The target is riboflavin kinase from Hexamita inflata: MNFSGPVIHGLKNGRKLGFPTANIQTEAAIEAGVYVGKAKFQNQIYNCIVFVGKSETFNIKKSTYEVHFLHDFNGLEFYNEKVEVDLLVKTRNNKKFDSLDDLKATLEQDKQEAFTFFSQNSKTIQNE

The starting binder is a nanobody, numbered sequentially along its chain: EVQLVESGGGLVQAGGSLRLSCVASGIIIRDHALAWYRQPPGNERDWVATIYKSFTRYADSVKGRFTVSRDNAKNTLYLQMNSLEPEDTATYYCWDQDNNIWGQGTLVTVSS

All structures and binding outcomes here are computed predictions, and none has been measured.

## Mutant 1

Q: Is K53N+F55I, in the binder's CDR2, expected to gain or lose affinity?

A: It is predicted to lose a great deal. In the starting design, our reference for now, Phe55 rests against the target's Val89, Thr91 and Phe117, while Lys53 only grazes Asn121 and Thr124. The mutant has no reliable pose. Isoleucine may fit that patch less well than a flat ring, but the edits cannot be separated.

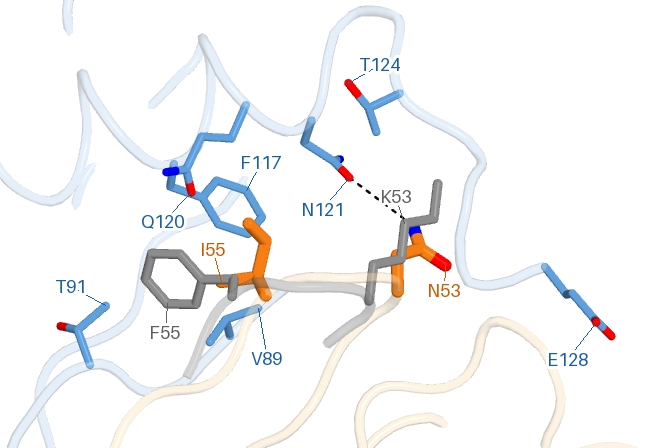
F55I+K53N near the target's Val89, Phe117 and Asn121, with old side chains gray, new ones orange and target residues blue. Only one of the repeated predictions is pictured each time, with dashes for its possible hydrogen bonds; some don't hold up in repeat predictions, and the text doesn't count them.

## Mutant 2

Q: Could S54D+F55M boost predicted binding?

A: No, it is predicted to reduce binding sharply. Binder Ser54, which brushes the target's Gln120, becomes charged, and the neighboring ring becomes a flexible chain. With no dependable pose, either edit could be responsible.

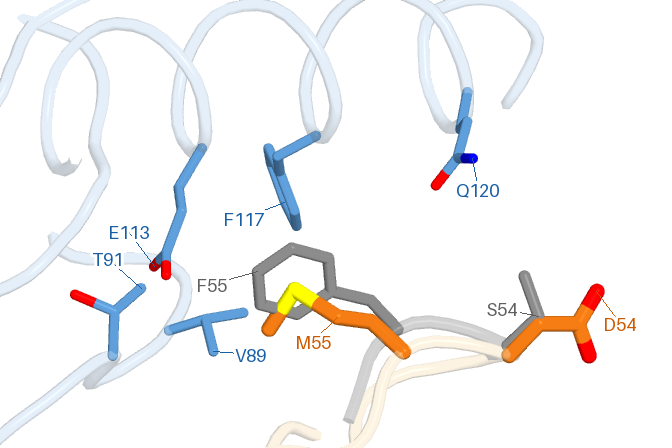
F55M+S54D near the target's Val89, Phe117 and Gln120.

## Mutant 3

Q: Is I29V, in CDR1, likely to harm binding?

A: No, it is predicted to be beneficial and becomes the reference. Neither side chain keeps steady contact with the target. Elsewhere, binder Trp95 now meets the target's Glu31, and binder Gln97 reaches Tyr35 and hydrogen-bonds to the Lys90 backbone. The smaller residue may let the loops settle differently.

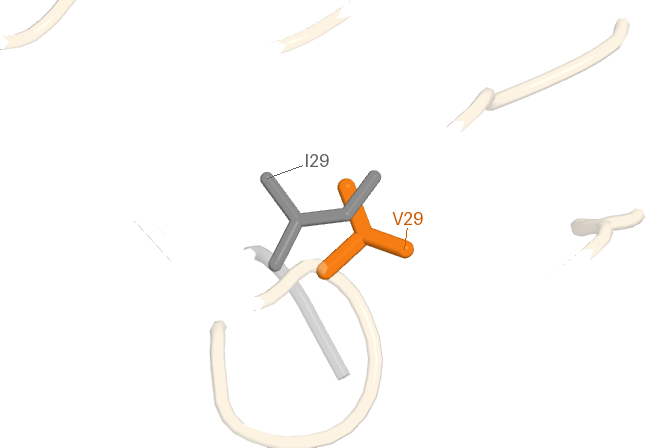
I29V, with no target residue close enough to draw.

## Mutant 4

Q: How would Y52W+N100Y change the interaction?

A: It is predicted to weaken it greatly. Binder Tyr52 in CDR2 lies against the target's Val89, Phe117 and Asn121, whereas Asn100 in CDR3 hardly reaches Met1. Both grow bulkier, so crowding is plausible, but no trustworthy pose emerges to show it.

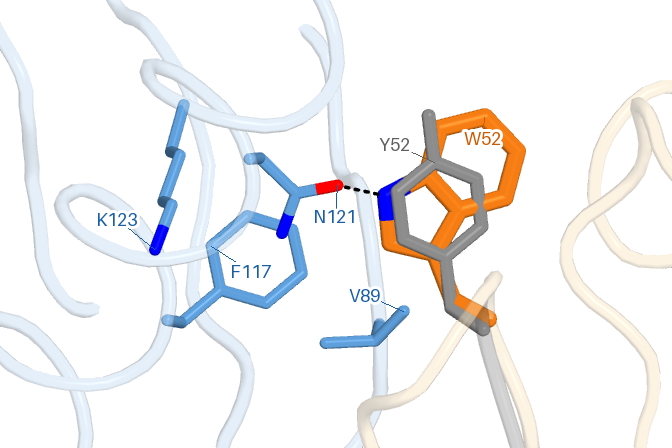
Y52W near the target's Val89, Phe117 and Asn121.

## Mutant 5

Q: Should we expect R57L+D98R to gain or lose affinity?

A: Expect a large loss. Binder Arg57 in CDR2 forms a salt bridge with the target's helical Glu113, which leucine cannot do. In CDR3, position 98 reverses its charge beside the target's Met1 and Leu88. The lost bridge is a reasonable suspect, though the pose is uncertain and neither edit is isolated.

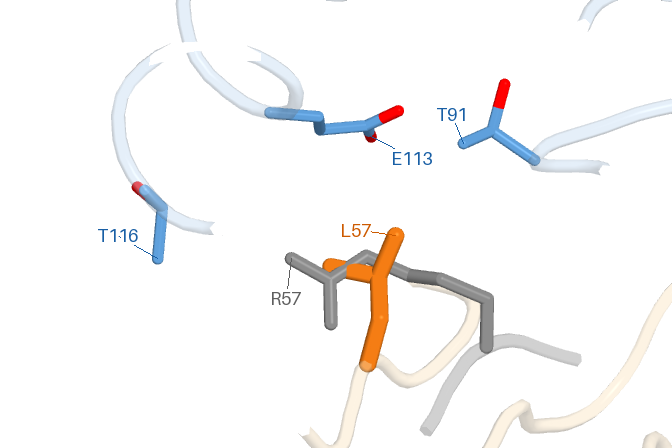
R57L near the target's Thr91, Glu113 and Thr116.

## Mutant 6

Q: Could I28L improve predicted affinity?

A: No, binding is expected to stay level, and the reference stands. This CDR1 position has no lasting target contact with either isomer.

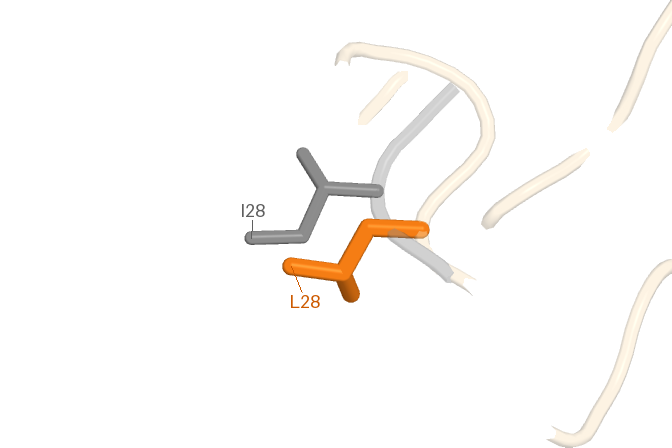
I28L, with no target residue within drawing range.

## Mutant 7

Q: Is Q97L, in CDR3, likely to be harmful?

A: Yes, it is predicted to be very harmful. Binder Gln97 sits against the target's Met1 and Tyr35 and hydrogen-bonds to the backbone of Leu87, Leu88 and Lys90. A leucine side chain cannot make such bonds, which may explain why this mutant finds no reliable pose.

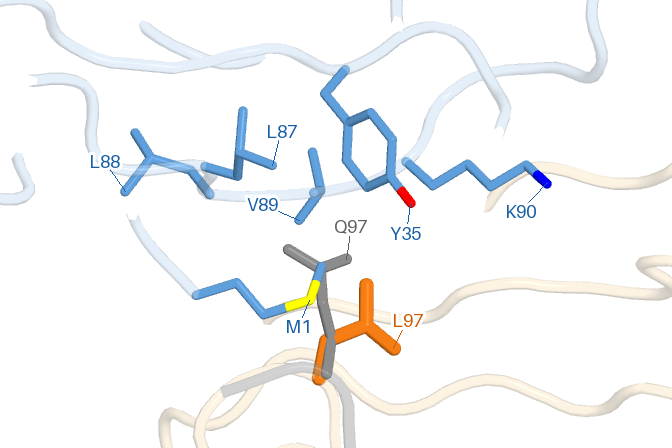
Q97L laid onto the earlier design's pose, near the target's Tyr35, Leu87, Leu88 and Lys90.

## Mutant 8

Q: What would F55M alone do to the interaction?

A: It would weaken it greatly, by prediction. Methionine still touches the target's Val89 and Phe117 but loses Thr91, and binder Tyr52 loses the target's Asn121. Hydrophobicity alone seems insufficient: the broad ring probably spans strand and helix while supporting its neighbor.

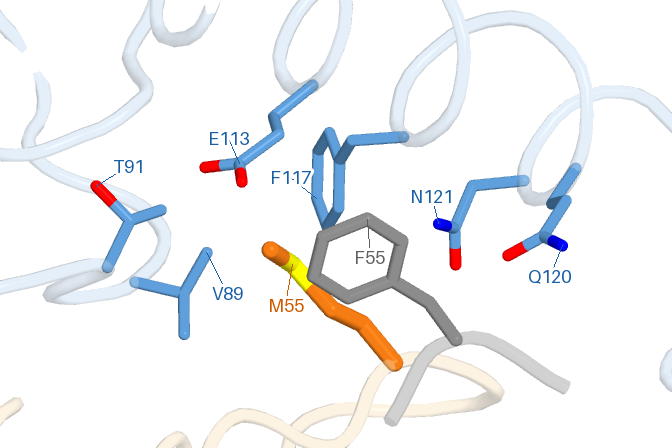
F55M near the target's Val89, Thr91, Phe117 and Asn121.

## Mutant 9

Q: Is Q97G predicted to gain or lose affinity?

A: The predicted loss is severe, and no convincing pose remains. Glycine removes the side chain that lay against the target's Met1 and Tyr35 and could bond to the strand backbone. It may also loosen CDR3.

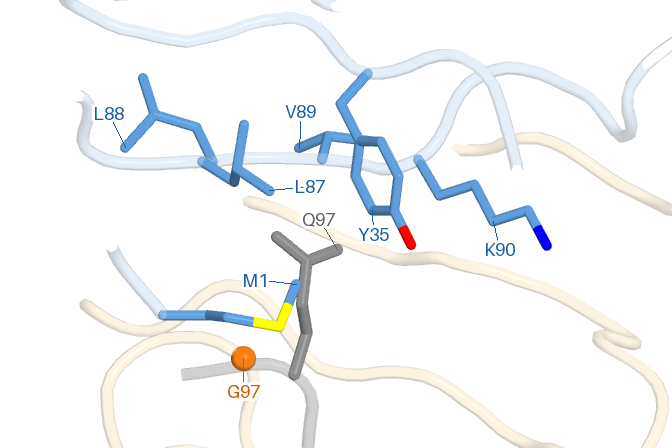
Q97G near the target's Met1, Tyr35 and Leu88.

## Mutant 10

Q: Could Y52Q+W95K strengthen predicted binding?

A: No, it is expected to weaken binding drastically. Binder Tyr52 covers the target's Val89, Phe117 and Asn121, and Trp95 in CDR3 covers Met1 and Glu31. Flexible polar chains probably replace these rings poorly, but no firm pose emerges and the blame cannot be divided.

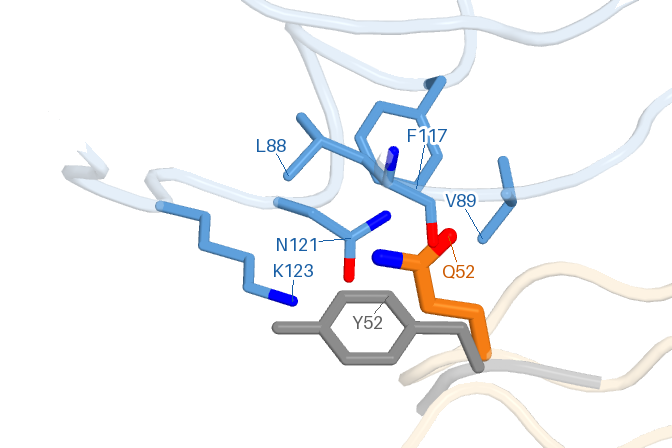
Y52Q laid onto the earlier design's pose, near the target's Val89, Phe117 and Asn121.

## Mutant 11

Q: Is K53G likely to hurt binding?

A: No, it is predicted to help, and it joins I29V in the reference. Lysine and glycine both only skim the target's Asn121, so contacts do not explain the gain. Perhaps glycine eases the CDR2 turn.

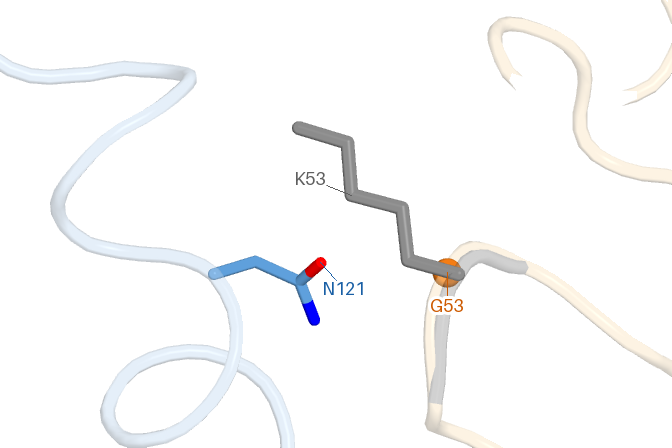
K53G beside the target's Asn121.

## Mutant 12

Q: How would F55M+D98F affect the interaction?

A: It is predicted to weaken it greatly, with no settled pose. The binder gives up the ring that covers the target's Val89, Thr91 and Phe117, and adds one at position 98, whose backbone hydrogen-bonds to Met1 in the reference. F55M was already costly alone, so we learn little about D98F.

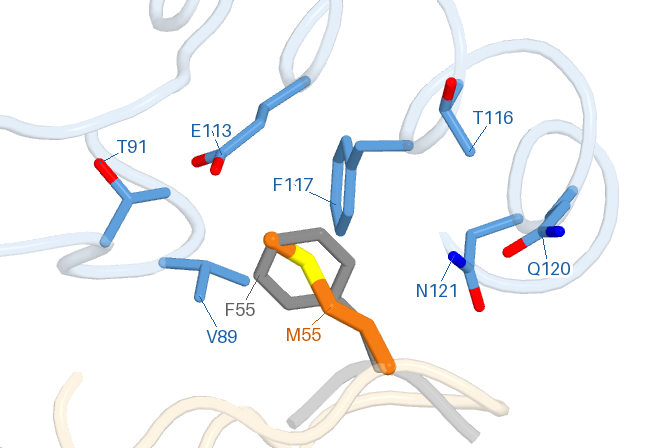
F55M near the target's Val89, Thr91 and Phe117.

## Mutant 13

Q: Is G53L expected to gain or lose affinity?

A: It is expected to lose affinity. Leucine reaches the target's Thr124, but binder Tyr52 loses its contact with Asn121. Since glycine also outperforms lysine, bulk here may disturb the loop more than a new contact can repay.

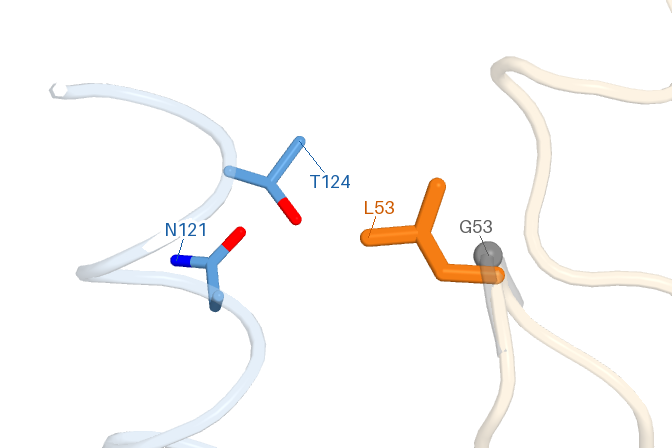
G53L near the target's Asn121 and Thr124.

## Mutant 14

Q: Could Q97L+D98T boost predicted affinity?

A: Yes, it likely does, and both edits enter the reference. Binder Leu97 trades glutamine's hydrogen bonds for packing against the target's Leu87 and Leu88, while keeping Met1, Tyr35 and Val89. Thr98 retains the backbone bond to Met1. Binder framework residues Glu44 and Arg45 gain salt bridges to the target's Lys54 and Glu31, respectively.

Recall that Q97L alone fared very badly. Leucine seems to suit this largely hydrophobic patch only in context, and that context now includes both D98T and K53G.

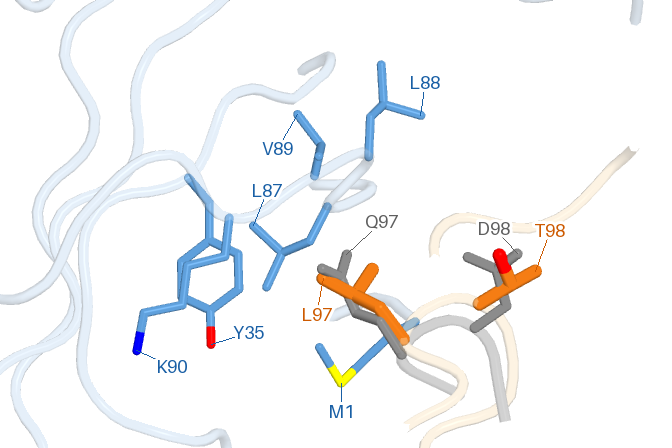
Q97L+D98T near the target's Met1, Tyr35, Leu87 and Leu88.

## Mutant 15

Q: Is F55R+R57E likely to damage binding?

A: Yes, the predicted damage is severe, and no credible pose remains. Binder position 55 brings a charge to the patch formed by the target's Val89, Thr91, Thr116 and Phe117. Position 57 puts an acid where arginine paired with the target's Glu113. Either mismatch could account for the loss.

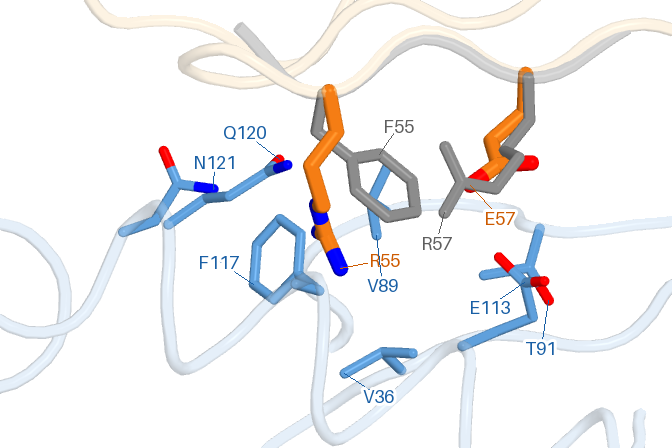
F55R+R57E laid onto the earlier design's pose, near the target's Val89, Glu113 and Phe117.

## Mutant 16

Q: How would T50V+L97M alter the interaction?

A: It is expected to weaken it greatly. Binder Met97 keeps the same partners as leucine. In CDR2, Val50 still touches the target's Val89 but lacks the threonine hydroxyl, and the hydrogen bond to the Lys90 backbone disappears. That bond is the likelier cause, though methionine may contribute.

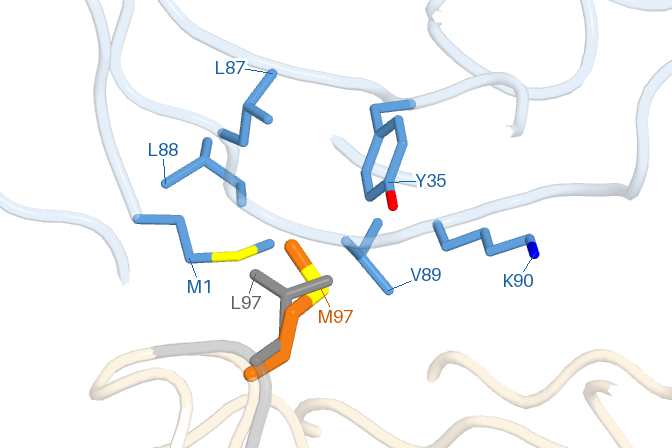
L97M near the target's Met1, Tyr35 and Leu87.

## Mutant 17

Q: Would you expect T98R to gain or lose affinity?

A: Likely neither; predicted affinity holds, and Thr98 stays. The bond to the target's Met1 runs between backbones and survives the swap. Binder Ala33 gains contact with the target's Val89, while binder Arg45 and Trp95 lose Glu31.

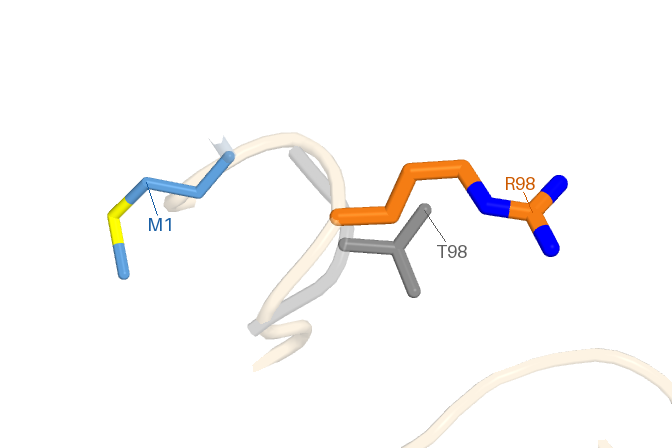
T98R beside the target's Met1.

## Mutant 18

Q: Could A33S+T50S enhance predicted binding?

A: Yes, it likely does, and this becomes the reference. In CDR1, Ala33 scarcely reached the target's Leu88, whereas serine hydrogen-bonds to its backbone. Binder Ser50 gives up packing on Val89 but keeps the bond to the Lys90 backbone, and binder Arg57 adds contact with Thr91. Small hydroxyl groups appear to suit this strand, though the edits share the credit.

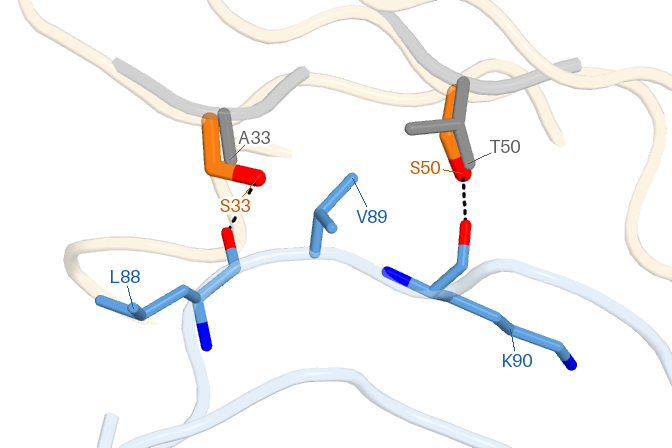
T50S+A33S near the target's Leu88, Val89 and Lys90.

## Mutant 19

Q: Is F55M+L97M likely to be harmful?

A: Yes, it is predicted to be harmful, so the reference stands. Binder Met55 keeps the target's Val89 and Phe117 but loses Thr91 and Thr116, and binder Tyr52 again loses Asn121. Met97 keeps leucine's partners and adds Leu88. The pattern resembles F55M alone, suggesting that the missing ring is the main cost.

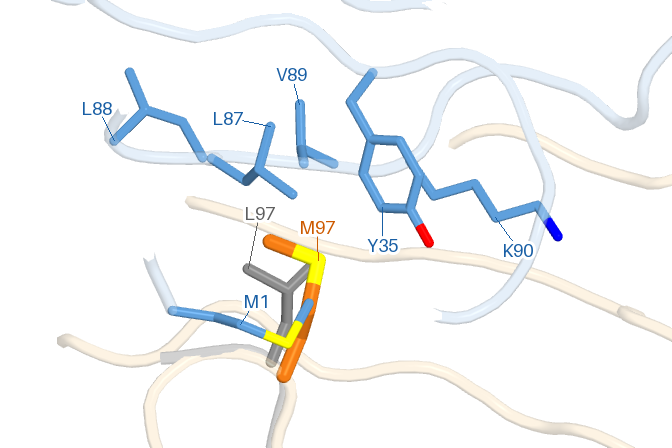
L97M near the target's Tyr35, Leu87 and Leu88.

## What the predictions favor

The best design is mutant 18, carrying I29V+A33S+T50S+K53G+Q97L+D98T, and it is predicted to bind far better than the start: EVQLVESGGGLVQAGGSLRLSCVASGIIVRDHSLAWYRQPPGNERDWVASIYGSFTRYADSVKGRFTVSRDNAKNTLYLQMNSLEPEDTATYYCWDLTNNIWGQGTLVTVSS

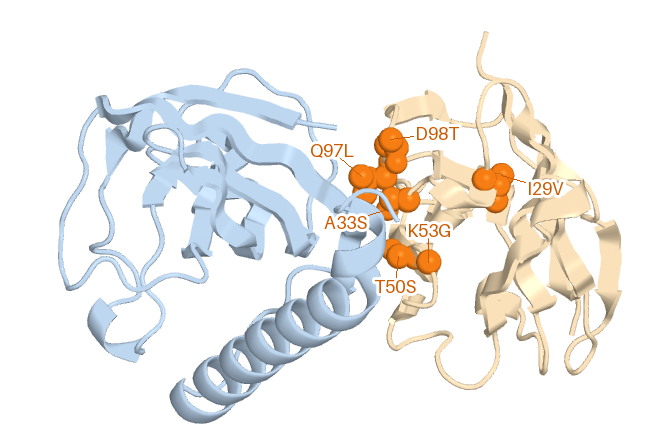
The whole final complex, with the target pale blue, the binder pale orange and side chains that differ from the start as orange spheres.

The predictions favor aromatic rings over the target's Val89 and Phe117, supplied by the binder's Tyr52 and Phe55, and a positive charge at binder position 57 facing Glu113. Along the target's strand, they favor small hydroxyl side chains at binder positions 33 and 50, bonded to the backbone of Leu88 and Lys90.

Around the target's Met1 and Tyr35, they favor the binder's Trp95 and Leu97, the latter alongside Thr98 and Gly53. Position 98 bonds through its backbone and also tolerates arginine. Valine is preferred to isoleucine at 29, away from the interface. The binder's framework contributes too, though no edit tests it: Trp47 lies along the target's Lys90 to Asn93, Tyr37 and Trp102 meet Glu31, and Glu44 pairs with Lys54.

The predictions argue against replacing Phe55, adding bulk at 53, or removing the side chain at 97. Changing Tyr52 or Trp95, dropping the charge at 57 and losing the hydroxyl at 50 also look risky, although each appears only in paired edits.